Mutating a nanobody against chorismate mutase

The starting design is a 115-residue nanobody that cannot be placed with confidence on its target, chorismate mutase from Maribellus sediminis. All structures and effects here are computed rather than measured, and real binding may differ.

Target sequence: MMNLKNPNQCNSLEELRVEIDKIDHQIIRLFAERLKYVEAVVGFKNDEEGVIAAERKDFVIRQRGEWAQESGLDPITIKQMYTVLINRNIQHELELLNNKIKQTGTESK

Starting nanobody: QVQLQESGGGLVQAGGSLRLSCAASGSTAGVTLMTWYRQAPGKQREWVATMVSDGFIVYASSVEGRFTLSRDNAKNTVYLQMNSLKPEDTAVYYCNLYQDGVRYWGQGTQVTVSS

In silico complex, binder last:
Amino acid sequence: MMNLKNPNQCNSLEELRVEIDKIDHQIIRLFAERLKYVEAVVGFKNDEEGVIAAERKDFVIRQRGEWAQESGLDPITIKQMYTVLINRNIQHELELLNNKIKQTGTESK
Amino acid sequence: QVQLQESGGGLVQAGGSLRLSCAASGSTAGVTLMTWYRQAPGKQREWVATMVSDGFIVYASSVEGRFTLSRDNAKNTVYLQMNSLKPEDTAVYYCNLYQDGVRYWGQGTQVTVSS
């Protein structure tokens, strides 16, 4: 569990910034953990269509907007953040897929 | 049946530019992926960039910022604009169309970047 000082108990801007920094460090750690699973998914994919998964991408972004709204966050902001994240993940997965194909054999034309 | 025709390859000095074209004939409506691959002598084929028919575009990190995909829907053609070319970009470039579980390949176009 993260040990945070409540906002009402902070007596300066610097004290609030310390608590926000603690939160942001945990958010970054969770994104790093998430990336491990994104990389592992490539093991179950055989082609570019599987990696790009356009319908799954659209669904996930919409759902994260819904979760944002349920949590009192701006859905537009959260959707934009996940759009950037997922598009970069797809690029990374396509590079991993290309390496996987090189190691496992040749494609027929 | 789909047929692909690449064009636009050639010899260019380092730092120069080329625009490759991949014209498709026989394509029908539906989700398609248009991908450029390249293969240098003695190396395995390398993914370069993909365009999805819905407009999503993704590049390999080795070419991002230097290469740009675009499409002319009226001509059913995808273009690869290659800027700031380096000798390591020398390869035969192949376009590939993925549609309905089937892959179609062009015959390739040679790009040679001299130092």

Numbering is sequential along each chain, with no antibody scheme. Each mutant is made from the template, the best design so far.

Binder Y98, in CDR3, has no reliably assigned contacts. Is Y98→K expected to raise binding? It is, and the mutant becomes the template. K98 rests against target D47 and forms salt bridges with D47 and E49, so its positive charge probably helps locate the binder on this acidic patch.

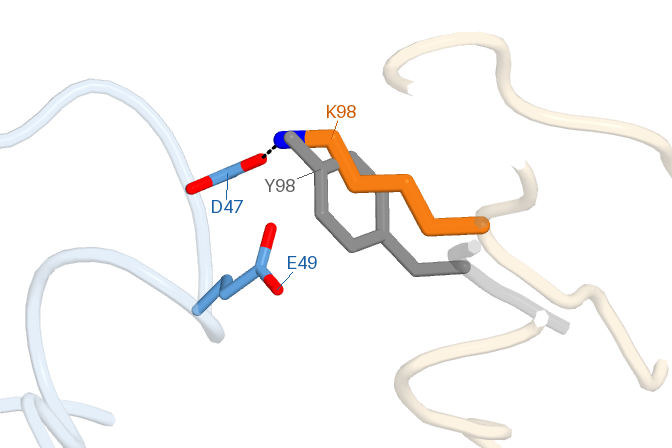
Y98→K is shown near target D47 and E49, with the old side chain gray, the new one orange and target residues blue. These views use one predicted model apiece and draw its polar contacts as dashes; the discussion ignores those that don't recur across predictions.

Binder T32, in CDR1, hydrogen-bonds to target E49, while K98 makes those salt bridges. Is T32→R/K98→Y neutral for predicted binding? Yes, roughly, so the template stays. R32 finds no steady partner, and Y98 touches target E49. Binder R103 now reaches target D47 and may offset the lost lysine, though the mutations' separate effects are unknown.

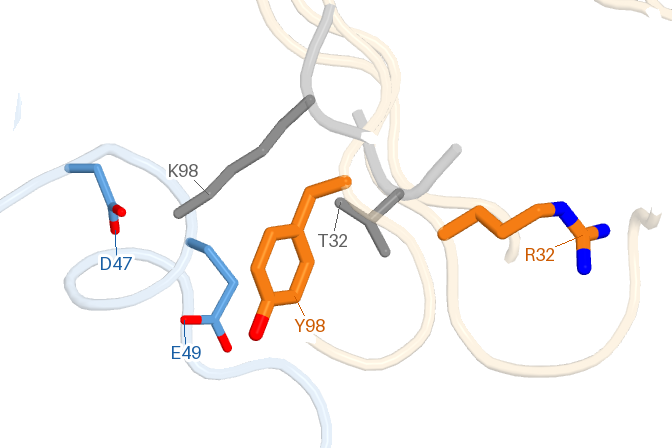
T32→R/K98→Y is shown with target D47 and E49.

Binder F56, in CDR2, lies against target I52, N87 and I90. Does F56→Q improve, impair or maintain binding? The prediction is a large improvement, and Q56 is kept. It only grazes target I52 and A54, but the pose shifts: binder L33 meets target D47, and framework residues Y37 and R45 engage target N98. A smaller, neutral side chain may let the whole binder settle better.

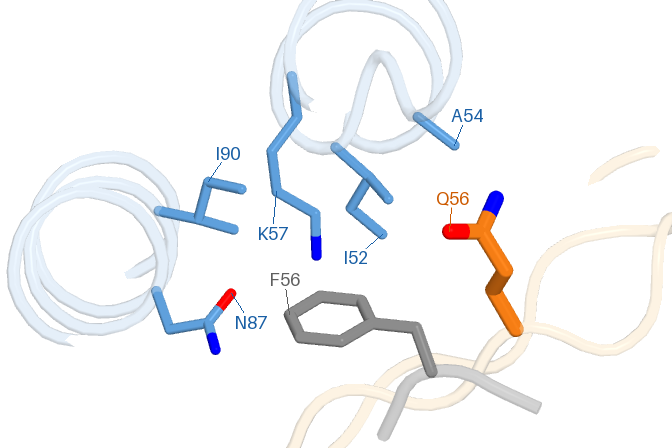
F56→Q is shown with target I52, A54, K57, N87 and I90.

Binder T50, in CDR2, touches target E48. What does T50→H do to the modelled interaction? It loosens it greatly, so T50 stays. H50 contacts target E48 and L94, but the binder moves, and its T35 and Y37 lose their hydrogen bonds to E48. The ring is probably too bulky here.

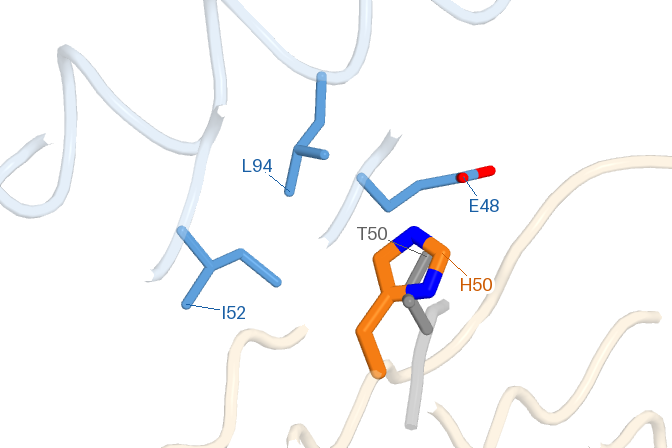
T50→H is shown with target E48, I52 and L94.

Binder R103, in CDR3, forms a salt bridge with target E48 and leans on I101. After R103→Y, how well is the nanobody expected to bind? Far less well, and the mutant is dropped. Y103 hydrogen-bonds to target D47 and, backbone to backbone, to T106. These bonds apparently cannot replace the charge pairing with E48, which also loses its bond to binder T35.

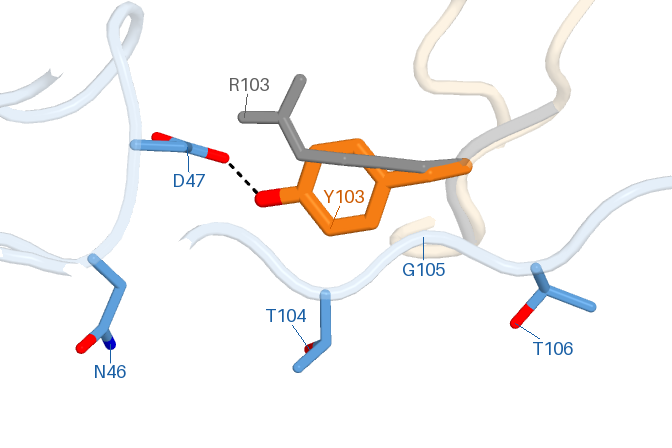
R103→Y is shown with target N46, D47, T104, G105 and T106, the old binder laid onto the new pose.

Binder Q56 brushes target I52 and A54, and R103 pairs with target E48. Does Q56→K/R103→Y weaken the predicted interaction? Yes, severely, and the template stands. No reliable pose emerges. R103→Y is damaging alone, so the lysine's share is unclear.

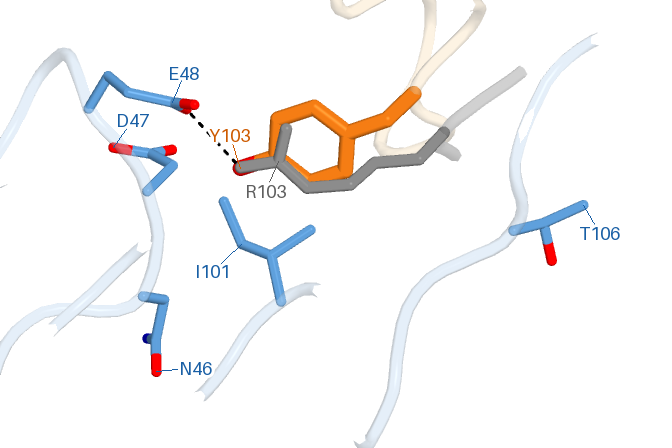
R103→Y is shown with target N46, D47, E48, I101 and T106.

Starting from those same contacts, does Q56→R/R103→S raise computed binding? It doesn't; it lowers it sharply, and neither mutation is kept. The binder again cannot be placed confidently. Losing the salt bridge to target E48 is a plausible cause, but R56 may contribute.

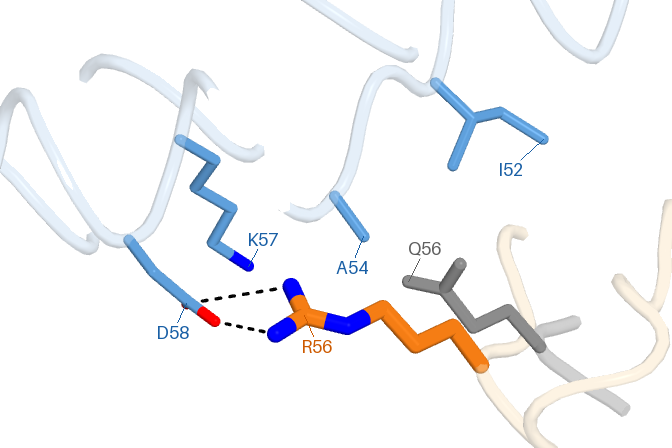
Q56→R is shown with target I52, A54, K57 and D58.

In CDR1, binder G30 has no lasting contact, while L33 lies along target D47, E48 and E49. Is G30→S/L33→I neutral for predicted binding? No, it is beneficial, and both mutations join the template. S30 stays free, I33 keeps the leucine's partners, and binder V52 gains contact with target E48, E49 and I52. Subtle loop reshaping may improve the fit, but neither mutation can be credited alone.

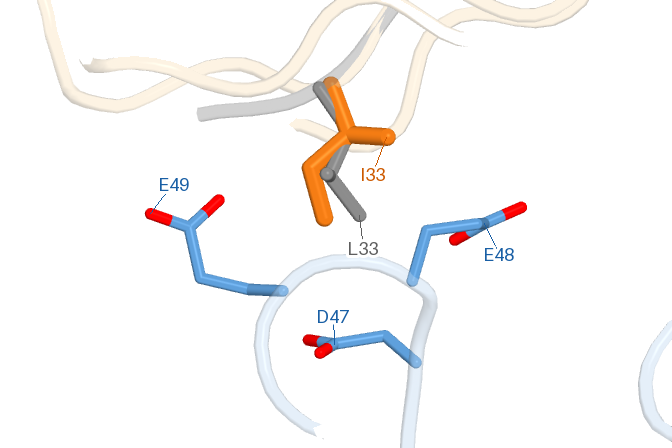
L33→I is shown with target D47, E48 and E49.

Binder Y59, in CDR2, hydrogen-bonds through its backbone to target Q91. Does Y59→S improve, impair or maintain binding? It is predicted to impair it badly, so Y59 stays. The backbone bond survives, yet binder R45 loses hydrogen bonds to target N98 and Q103. Local contacts do not explain this; the ring may support the nanobody's own structure.

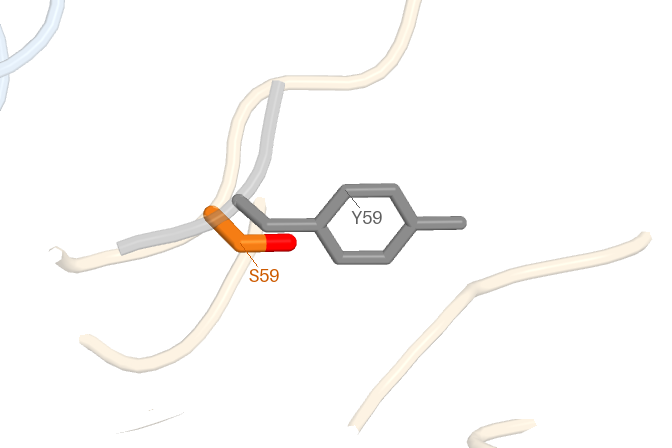
Y59→S is shown, with no target residue close enough to draw.

Binder V58, in CDR2, nestles against target I52, I90 and L94. What does V58→F do to the modelled interaction? It loosens it considerably and is discarded. F58 touches the same hydrophobic patch, but hydrogen bonds from binder T35 to target E48 and from binder R45 to target Q103 disappear. The larger ring may push the binder out of alignment.

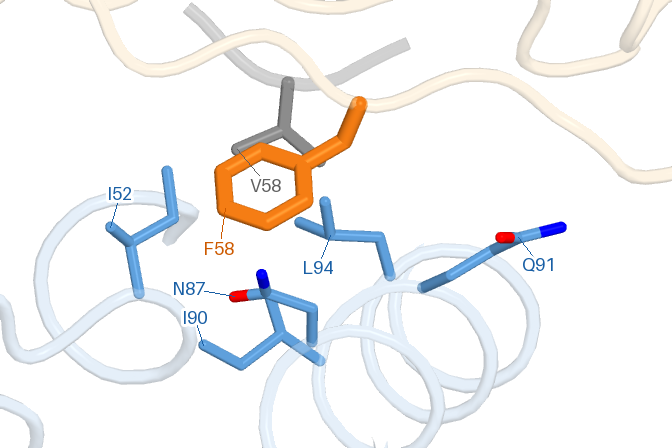
V58→F is shown with target I52, N87, I90, Q91 and L94.

The template still has V58 on that patch. After V58→N, how well is it expected to bind? Much less well, so valine remains. N58 retains target I52 but loses I90 and L94. A polar amide probably suits these hydrocarbon side chains poorly.

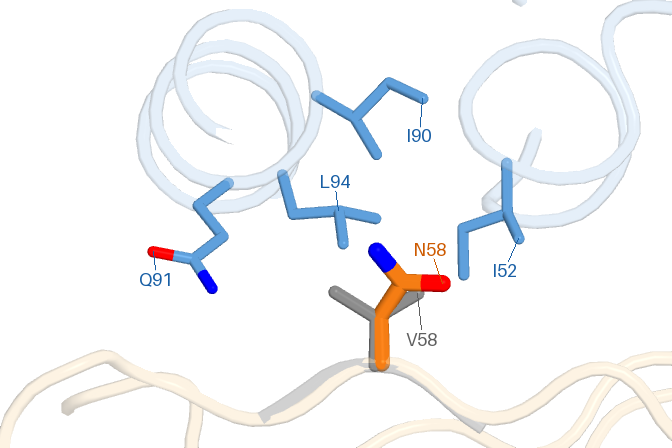
V58→N is shown with target I52, I90, Q91 and L94.

Binder I33 touches target D47, E48 and E49, and binder V52, in CDR2, touches target E48, E49 and I52. Does I33→R/V52→K weaken the predicted interaction? Yes, drastically, and the template is unchanged. There is no dependable pose to inspect. Despite the nearby acids, long cationic side chains may not fit where compact ones sit, though either mutation could be responsible.

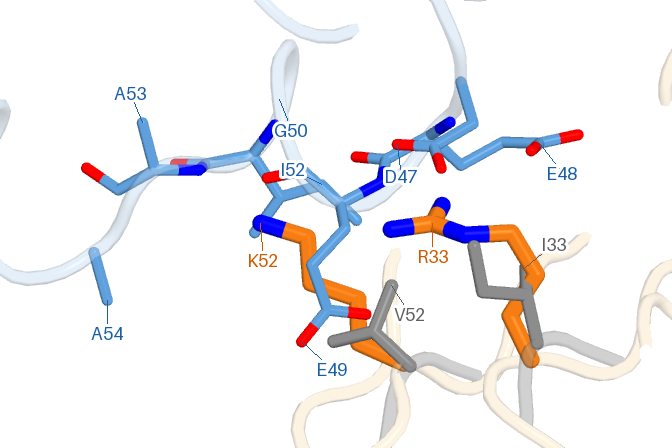
I33→R/V52→K is laid onto the earlier pose, with target D47, E48, E49, G50, I52, A53 and A54.

Binder Q56 now rests on target I52, and K98 pairs with target D47. Does Q56→W/K98→R raise computed binding? It doesn't; binding falls steeply, and the mutant is set aside. Its placement is uncertain. Bulk at position 56 is a suspect, given the earlier gain on replacing phenylalanine, but R98 cannot be cleared.

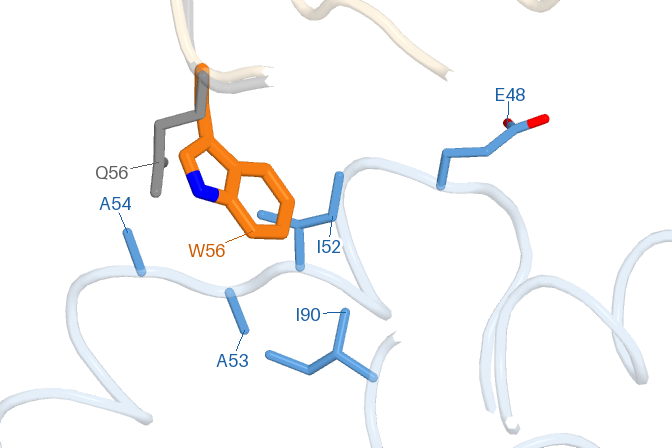
Q56→W is laid onto the earlier pose, with target E48, I52, A53, A54 and I90.

Binder S53, in CDR2, hydrogen-bonds to target E49 through backbone and side chain. Is S53→H neutral for predicted binding? Yes, and the template keeps serine. H53 touches and hydrogen-bonds to E49, which may make up for losing the backbone bond and binder I33's contact with that glutamate.

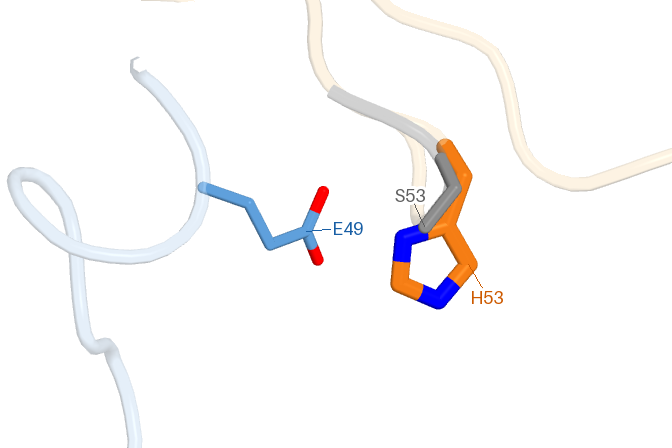
S53→H is shown with target E49.

Binder A29, in CDR1, makes no persistent target contact. Does A29→S improve, impair or maintain binding? It is expected to maintain it, and is not carried forward. S29 also stays clear of the target, which probably explains the indifference.

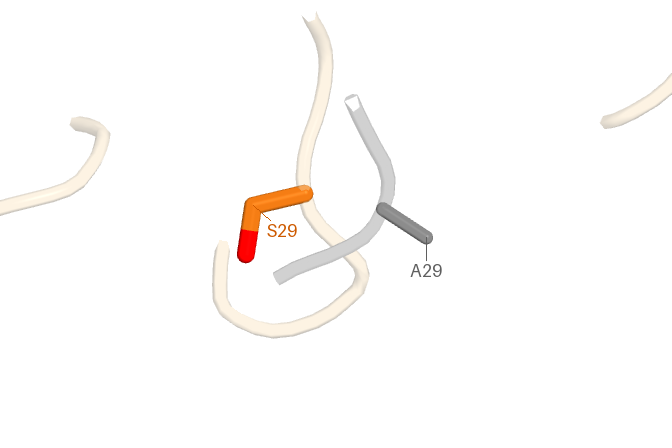
A29→S is shown, with no target residue near enough to draw.

Binder Y104, in CDR3, has no regular partner on the target. What does Y104→D do to the modelled interaction? Nothing notable, and the template stays. D104 finds no partner either, so its charge presumably lies too far from the interface to matter.

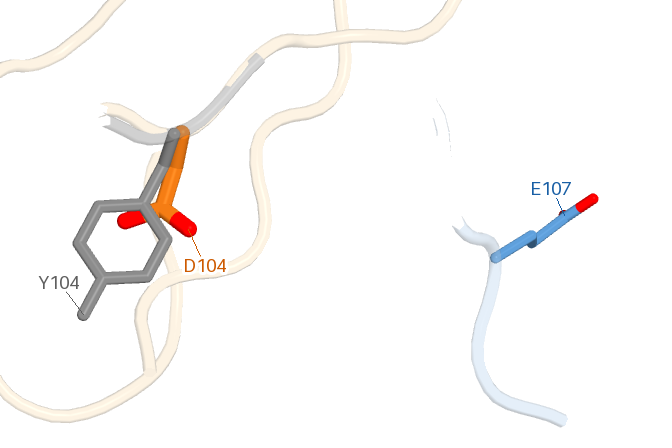
Y104→D is shown with target E107.

Binder R103 still pairs with target E48 and touches I101. After R103→Y in the template carrying S30 and I33, how well is the nanobody expected to bind? Far less well, so arginine is retained. Y103 keeps target I101, but the salt bridge goes, as do hydrogen bonds from binder T35 to target E48 and from binder R45 to target N98. The arginine seems to steady this wider network.

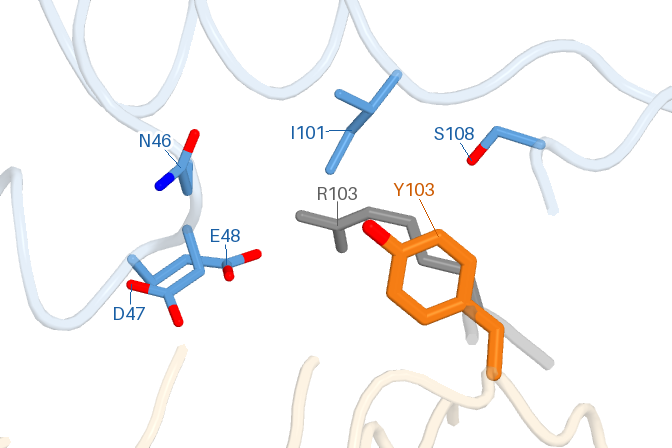
R103→Y is shown with target N46, D47, E48, I101 and S108.

The best design overall carries G30→S/L33→I/F56→Q/Y98→K. It is predicted to bind far better than the start, with moderate confidence in its interface.

Final nanobody: QVQLQESGGGLVQAGGSLRLSCAASGSTASVTIMTWYRQAPGKQREWVATMVSDGQIVYASSVEGRFTLSRDNAKNTVYLQMNSLKPEDTAVYYCNLKQDGVRYWGQGTQVTVSS

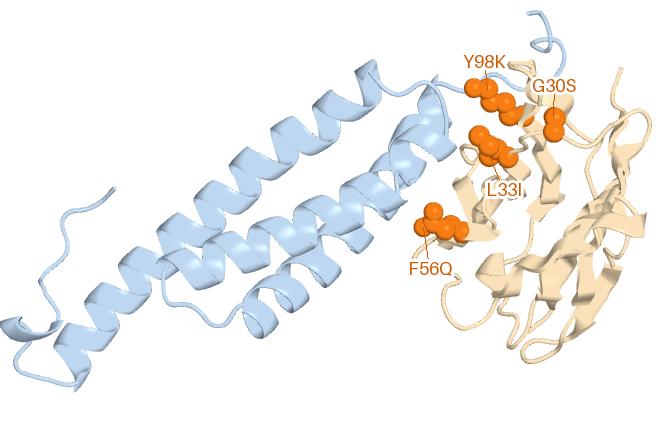
The final complex is shown with the target pale blue, the binder pale orange and the side chains that differ from the start as orange spheres.

The predictions favor a binder that meets the target's acidic D47, E48 and E49 with precisely placed positive charge: binder K98 for D47 and, especially, R103 for E48. Around them, binder T35, Y37 and S53 supply hydrogen bonds, while compact I33, T50 and V52 fit closely. The target's I52, I90 and L94 are best served by a small hydrophobic side chain at binder position 58, with glutamine preferred to phenylalanine at 56.

The framework also carries the interface: binder W47 covers the target helix from Q91 to N98, binder R45 and W105 hold the stretch from N98 to Q103, and binder E64 pairs with target R88. Binder positions 29, 53 and 104 tolerate the mutations tried. The predictions disfavor replacing R103, trimming Y59 to serine, adding bulk at 50 or 58, making 58 polar, and putting long positive side chains at 33 and 52 together.